Client: My target is the HTH-type transcriptional repressor NsrR from Bacillota: MLITRETDYALRILRALAPGSCLTVGEIAEKESLPHKFTYKIMKKLEKAGIIRIIRGVNGGCQLDTDLHGVSLYDLVNAVEANARLAACMTADYQCEWRDKNGSPCNVHGQLAKVQLAIDREFRSRSLYWVLFGD

The starting antibody Fv is: VH: EVQLVQSGAEVKKPGSSVKVSCKASGGTSNYYVDSWVRQAPGQGLEWMGVITPRIGRTNYAQKFQGRVTITADESTSTAYMELSSLRSEDTAVYYCARLVFEPGSATPKTYWGQGTLVTVSS VL: NFMLTQPHSVSESPGKTVTISCTRSSGSYFSYGIQWYQQRPGSAPTTVIYYNDKRMSGVPDRFSGSIDSSSNSASLTISGLKTEDEADYYCQSFYGPRYVLVFGGGTKLTVL

Structure prediction before any mutation:
Amino acid sequence: MLITRETDYALRILRALAPGSCLTVGEIAEKESLPHKFTYKIMKKLEKAGIIRIIRGVNGGCQLDTDLHGVSLYDLVNAVEANARLAACMTADYQCEWRDKNGSPCNVHGQLAKVQLAIDREFRSRSLYWVLFGD
Amino acid sequence: EVQLVQSGAEVKKPGSSVKVSCKASGGTSNYYVDSWVRQAPGQGLEWMGVITPRIGRTNYAQKFQGRVTITADESTSTAYMELSSLRSEDTAVYYCARLVFEPGSATPKTYWGQGTLVTVSS
Amino acid sequence: NFMLTQPHSVSESPGKTVTISCTRSSGSYFSYGIQWYQQRPGSAPTTVIYYNDKRMSGVPDRFSGSIDSSSNSASLTISGLKTEDEADYYCQSFYGPRYVLVFGGGTKLTVL
């Protein structure tokens, strides 16, 4: 739920781009043994998040738009996963019927927020460069 | 510890440009990015832009897009910020701030330069 | 995009404890954590807390940071207040992996 195949494939895409090369969807997909359509889907999410850039044209392709030493697993998960939250009430646009009816803070929300914070801390503990290559 | 030393104060006329330097010393081979922040008299901190020297990427605040140019020389660990078409409203102290990433960590430590006063007066 | 809101000023007596809040206006929880900067009059900012609750080298342990994600806020707590703690304090977070810095408006701490 927090992490799916989208995160795995995103890590493979970033591994292919780590040397600084500009690679096409096809080159990345072949290099990392990924489905072509799924590779492009994930590339679009990474572009929206500012992790990669997609260059249009004959000599275009995909390259890193940041350095993996400064990008965390937290950044990656939030860029590619549809829902990286423990519960619906952890999302920004959640409207809680219970809170609206009772007019008071929800203790369940408070406890789950503490767990979510702990998960976020672990995901931000290491750079993607370290995840992919170690020191 | 990283120490950031900025170029000296400058007095400029409206319409001109200023280029402030920021040289790091006592540093490390760690990954870093350099950010530029200004503070007008009596005001808070205002982000201007950032450069990732290893890959040469910049990102500028919308307010300064078209007037600011941030560059870096990684071999000398020096960053530069140039602001053009100066106005009196640009009178401020300009700071460099280096975000330093310890090995394996994605949580940077921020180090600040001493600031450079730029006064724009007619 | 989001904003960070701080109280304009706080005051407290020497030896007491003060807490400075930093509240995120909208969006997700704090990405890359919250940094706290101290700026004494006439001086450059210095980092006291990075990544929510980690102290920079040389910062006394009476400075502590915390996050309360249930209210989407962060706090800087200074115990055992000293007159030298009188300064402006800024919280700061990042927007996205492109290192856009978002600053709070700053809080003037007066030690009376």

How does it sit?

Consultant: All structures and outcomes here are model predictions, not experimental results. Numbering is sequential along each chain. VH R54 and R57 form salt bridges with target D67 and D65, respectively, while VH G104 and A106 lie against target S127. VH Y31, VH F101 and VL Y99 surround target G70, and VL Y51 meets the target helix carrying R121 and R124.

Client: What about R to K at VH position 54, with Y to S at VL position 99?

Consultant: The arginine bonds to target D67 and H69, the tyrosine to the target G70 backbone. This variant scores below the start. It has no reliable pose, so losing those bonds is only a possible explanation.

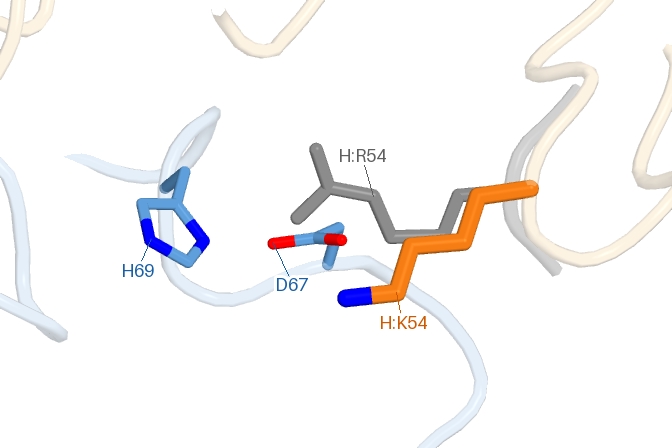
R to K at VH position 54, with the old side chain gray, the new orange, and target D67 and H69 blue. These views use one predicted model apiece and draw its polar contacts as dashes; the text follows the consensus of the predictions, so the two can differ.

Client: And A to E at VH position 106?

Consultant: The alanine rests against target S72 and S127. The replacement is predicted to be strongly deleterious. The pose is uncertain, but a long, charged side chain probably fits poorly here.

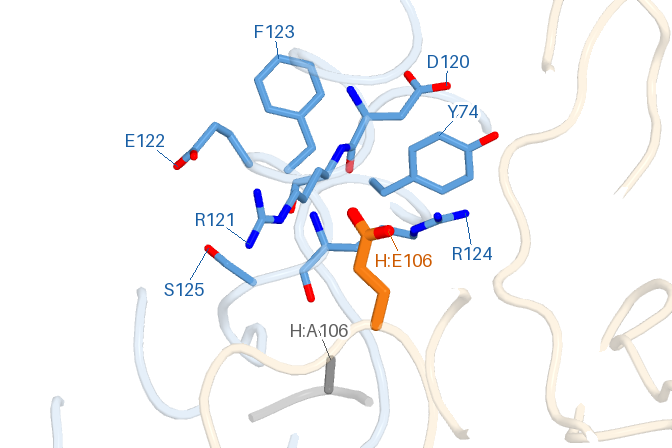
A to E at VH position 106, overlaid on the earlier pose near target R124 and S125.

Client: In VL, S to R at position 28 and Y to R at position 51?

Consultant: The serine grazes target R85; the tyrosine contacts target R121 and R124 and hydrogen-bonds to the former's backbone. The variant scores far below the start, without a dependable pose. Adding arginines near target arginines may cause repulsion.

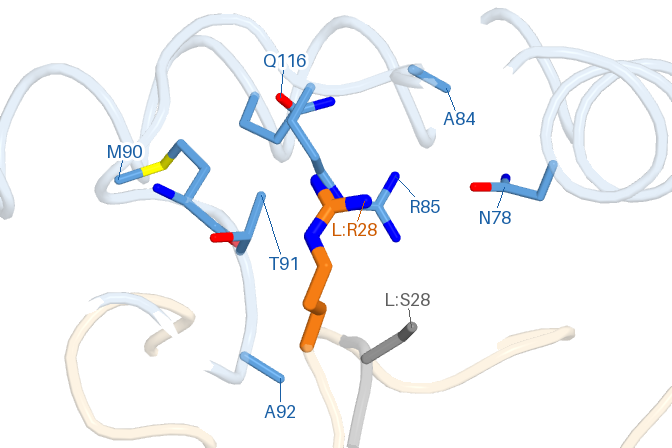
S to R at VL position 28, overlaid on the earlier pose near target R85 and M90.

Client: S to Y at VH position 105?

Consultant: The serine only brushes target H69, S125 and S127. The modelled interaction gets much stronger, making this the current lead. Tyrosine lies against target S125 and R126 and hydrogen-bonds to R126, apparently reaching surface that serine cannot.

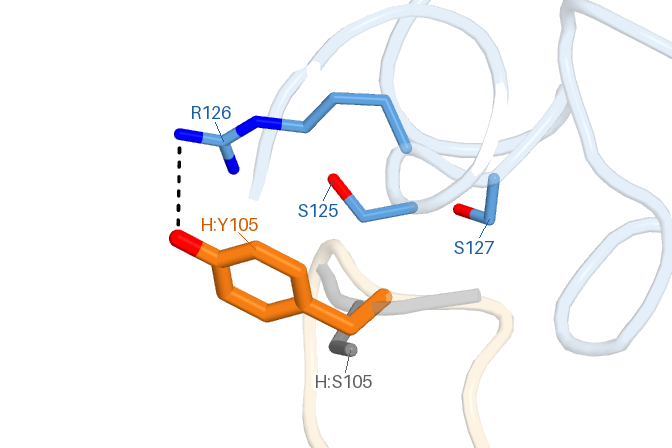
S to Y at VH position 105, beside target S125, R126 and S127.

Client: In VH, F to Y at position 101 and Y to S at position 105?

Consultant: They touch target G70 and target S125 and R126, respectively. The pair scores far below the current lead. VH Y101 keeps the G70 contact while the serine hardly reaches the target, so position 105 is the likelier cause.

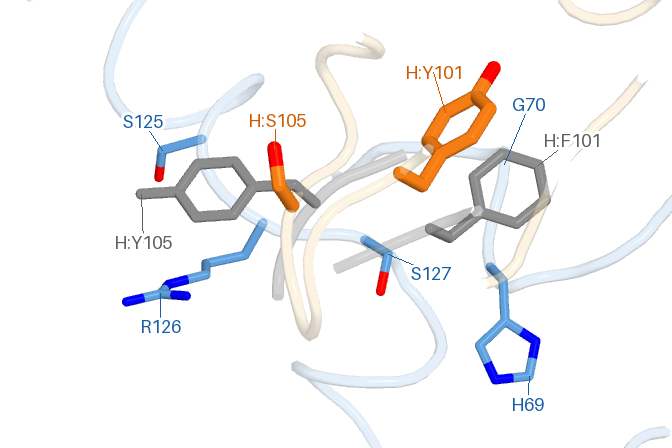
F to Y at VH position 101 and Y to S at VH position 105, near target G70 and R126.

Client: Suppose Y to S at VH position 105 comes with K to E at VL position 54?

Consultant: The tyrosine holds target R126, and the lysine sits near the similarly charged target R121. The modelled interaction gets weaker. Glutamate forms a salt bridge with R121, seemingly too little to offset the missing ring.

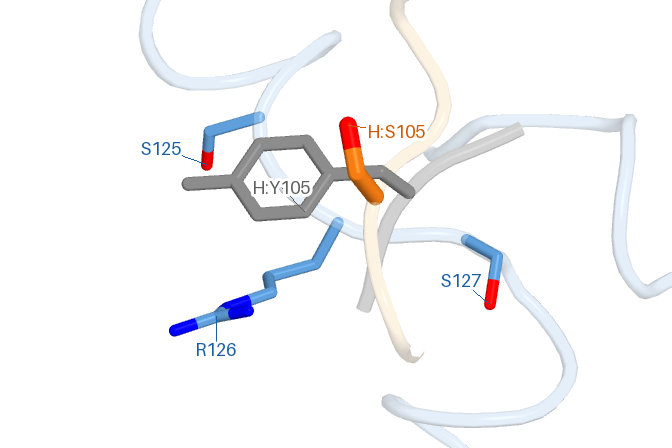
Y to S at VH position 105, near target S125, R126 and S127.

Client: T to S at VH position 28, N to H at VH position 30, and G to T at VL position 33?

Consultant: None of the original residues touches the target steadily. The combination is predicted to be beneficial and becomes the current lead. VL T33 grazes target R124, and VL Y51 gains packing against target R121, but some VH contacts disappear. The contacts don't clearly explain the gain.

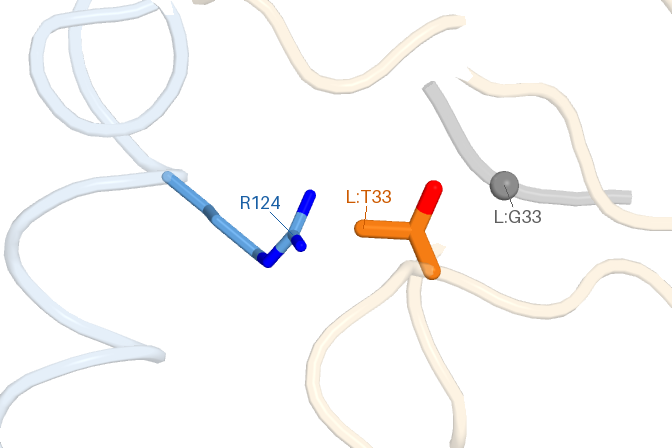
G to T at VL position 33, beside target R124.

Client: Y to S at VH position 105, Y to I at VL position 29, and Y to E at VL position 95?

Consultant: The first engages target R126, the second target M90, and the third nothing consistently. This scores far below the current lead. Both contacts vanish; the earlier variants suggest that losing VH Y105 contributes.

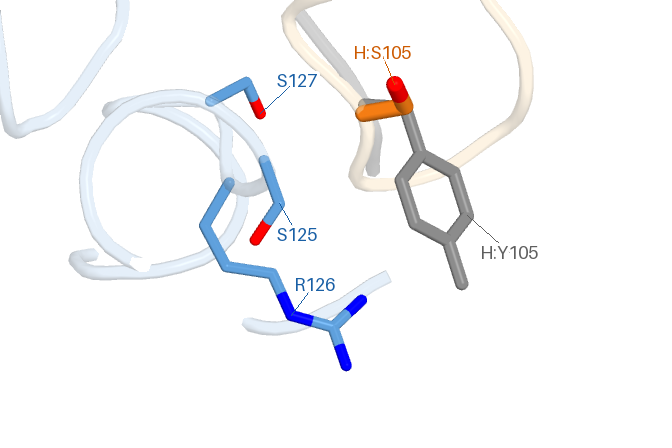
Y to S at VH position 105, with target S125, R126 and S127.

Client: A to D at VH position 106, with Y to A at VL position 51?

Consultant: The alanine touches target S72 and S127 and shares a backbone hydrogen bond with target S125; the tyrosine contacts target R121 and S125. The modelled interaction gets much weaker, and no trustworthy pose emerges. As with glutamate, an acid may not fit at VH position 106, though either replacement could contribute.

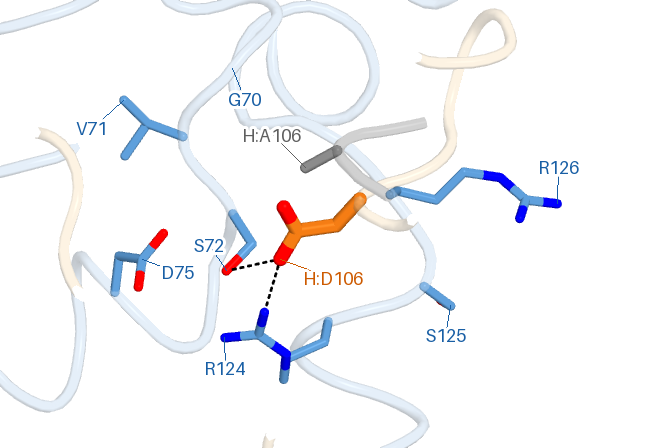
A to D at VH position 106, near target S72, D75 and S125.

Client: G to D at VH position 104, with P to G at VL position 97?

Consultant: The glycine pairs backbones with target S127. The proline meets target I51 and V71, and its backbone bonds to target T66. Together the replacements are predicted to be strongly deleterious. The pose is unresolved; both could alter loop shape.

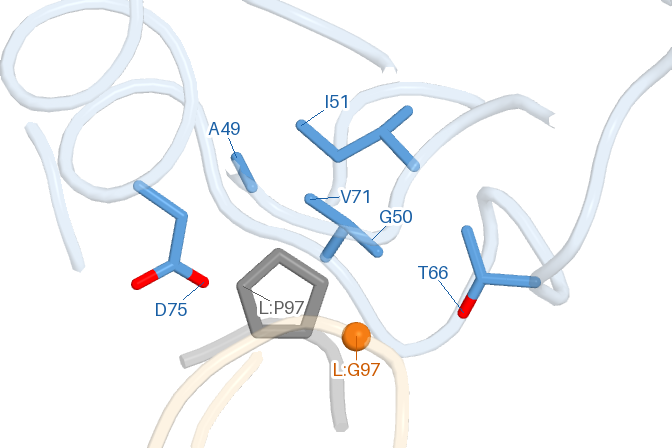
P to G at VL position 97, near target I51, T66 and V71.

Client: In VH, R to K at position 54, I to T at position 55, and G to Q at position 104?

Consultant: On the target, the arginine pairs with D67, the isoleucine touches D65 and T66, and the glycine bonds to S127. The variant scores far below the current lead. Glutamine keeps that backbone bond and reaches target W130, but VH K54 and T55 disengage, and VH Y105 loses target R126. Those losses plausibly add up.

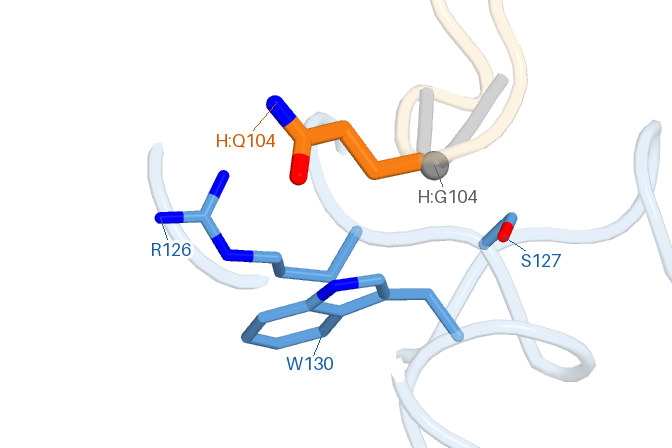
G to Q at VH position 104, beside target R126, S127 and W130.

Client: F to T at VL position 94?

Consultant: The phenylalanine has no stable target contact. Its replacement is predicted to be neutral, so the current lead stays. Threonine has none either, which probably explains the tolerance.

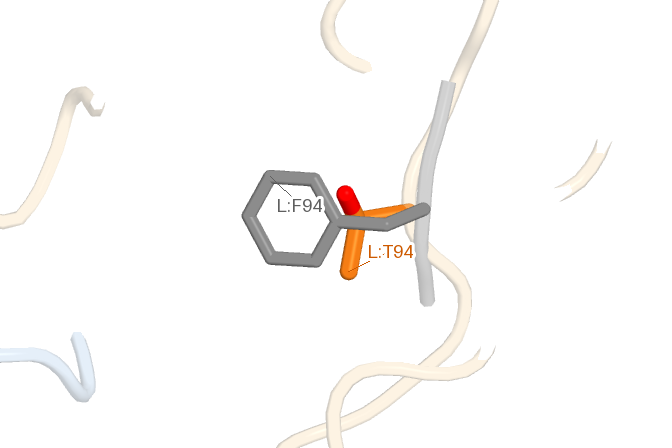
F to T at VL position 94, with no target residue close enough to draw.

Client: Y to D at VH position 105?

Consultant: The tyrosine lies against target R126 and hydrogen-bonds to it. The modelled interaction gets weaker. Aspartate merely skims target H69 and S125, suggesting that a charge complementary to arginine cannot substitute for the ring's reach.

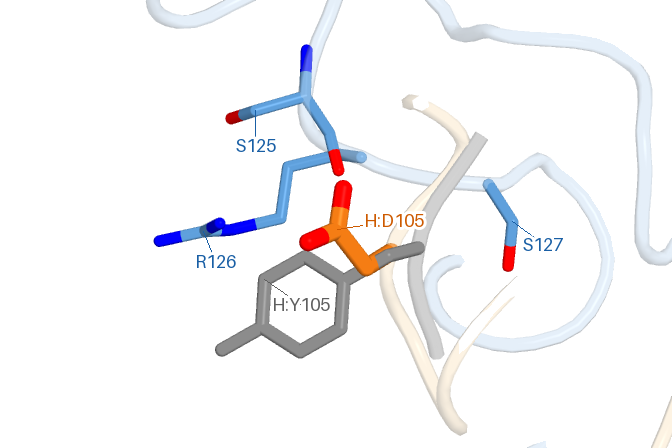
Y to D at VH position 105, near target S125, R126 and S127.

Client: G to L at VL position 27?

Consultant: The glycine brushes target A92. This scores about level with the current lead and isn't kept. Leucine also only brushes A92, so its bulk apparently goes unused.

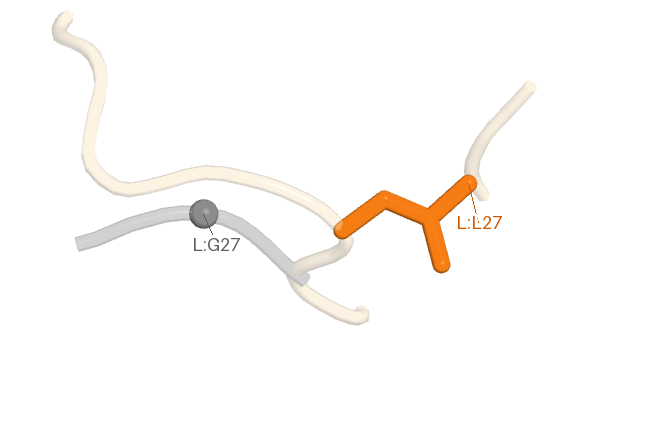
G to L at VL position 27, with the old binder overlaid on the new pose and no target residue within drawing range.

Client: P to I at VL position 97?

Consultant: The proline contacts target I51, T66 and V71. The modelled interaction is essentially unchanged, and proline stays. Isoleucine rests against target G50, I51 and D75, perhaps an even trade.

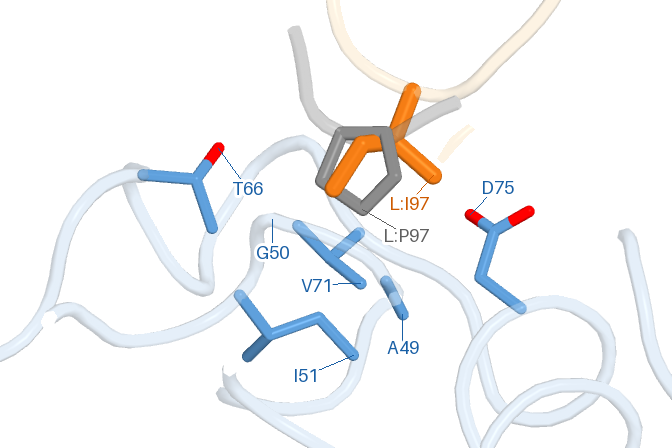
P to I at VL position 97, beside target G50, I51 and D75.

Client: P to S at VH position 53, with Y to L at VL position 32?

Consultant: The proline makes no lasting contact, and in the current lead the tyrosine only grazes target R124. This variant scores above that design and replaces it. The new residues touch no more than the old, but VL S28 gains hydrogen bonds with target C89 and H109. The benefit may be indirect, and neither replacement can be credited alone.

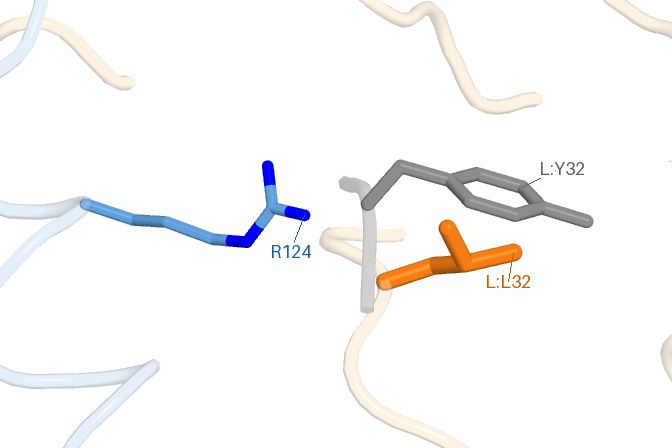
Y to L at VL position 32, beside target R124.

Client: In VL, Y to M at position 29 and Y to Q at position 51?

Consultant: The first hydrogen-bonds to target R85 and D120 and touches target M90 and Q116; the second engages target R121 and S125. The pair is predicted to be neutral and isn't carried forward. Neither new residue holds a steady contact, but fresh packing by VL F30 on target L117 and R121, and VL S31 on target Y74, may compensate.

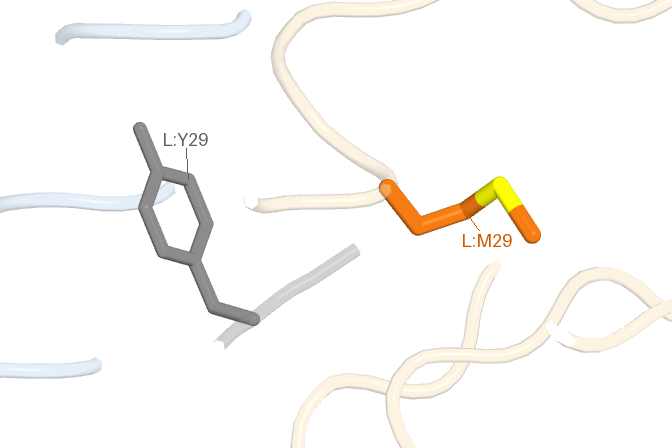
Y to M at VL position 29, with the old binder overlaid on the new pose and no target residue near enough to show.

Client: Which design ranks highest overall?

Consultant: The one carrying VH S28, H30, S53 and Y105 with VL L32 and T33. It scores far above the start, with a confidently predicted interface: VH: EVQLVQSGAEVKKPGSSVKVSCKASGGSSHYYVDSWVRQAPGQGLEWMGVITSRIGRTNYAQKFQGRVTITADESTSTAYMELSSLRSEDTAVYYCARLVFEPGYATPKTYWGQGTLVTVSS VL: NFMLTQPHSVSESPGKTVTISCTRSSGSYFSLTIQWYQQRPGSAPTTVIYYNDKRMSGVPDRFSGSIDSSSNSASLTISGLKTEDEADYYCQSFYGPRYVLVFGGGTKLTVL

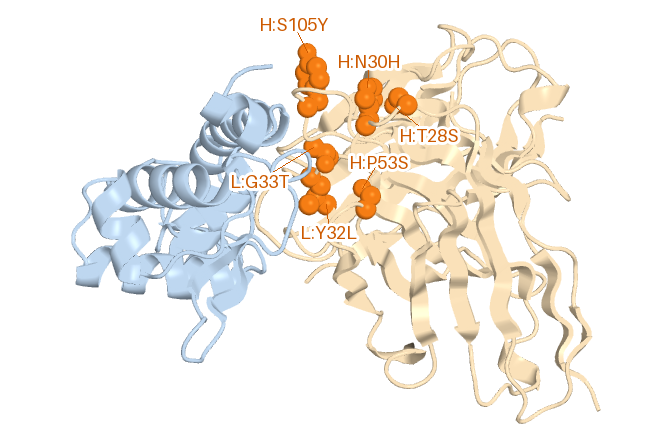
The final complex, with the target pale blue, the binder pale orange, and side chains differing from the start as orange spheres.

Client: So what does this target want from a binder?

Consultant: The predictions favor a close fit along the target loop from S125 to S127. That means tyrosine at VH position 105 to reach target R126, a small alanine at VH position 106, and probably glycine at VH position 104, whose backbone pairs with target S127. They also favor keeping VH R54 and I55 by the target's acidic D65 and D67, and VL Y99 at target G70, though that evidence comes from combined replacements.

VL position 97 accepts proline or isoleucine, and the tyrosines at VL positions 29 and 51 can give way together to methionine and glutamine despite their contacts. The predictions argue against serine or aspartate at VH position 105, acids at VH position 106, and paired arginines at VL positions 28 and 51, facing the target's own arginines.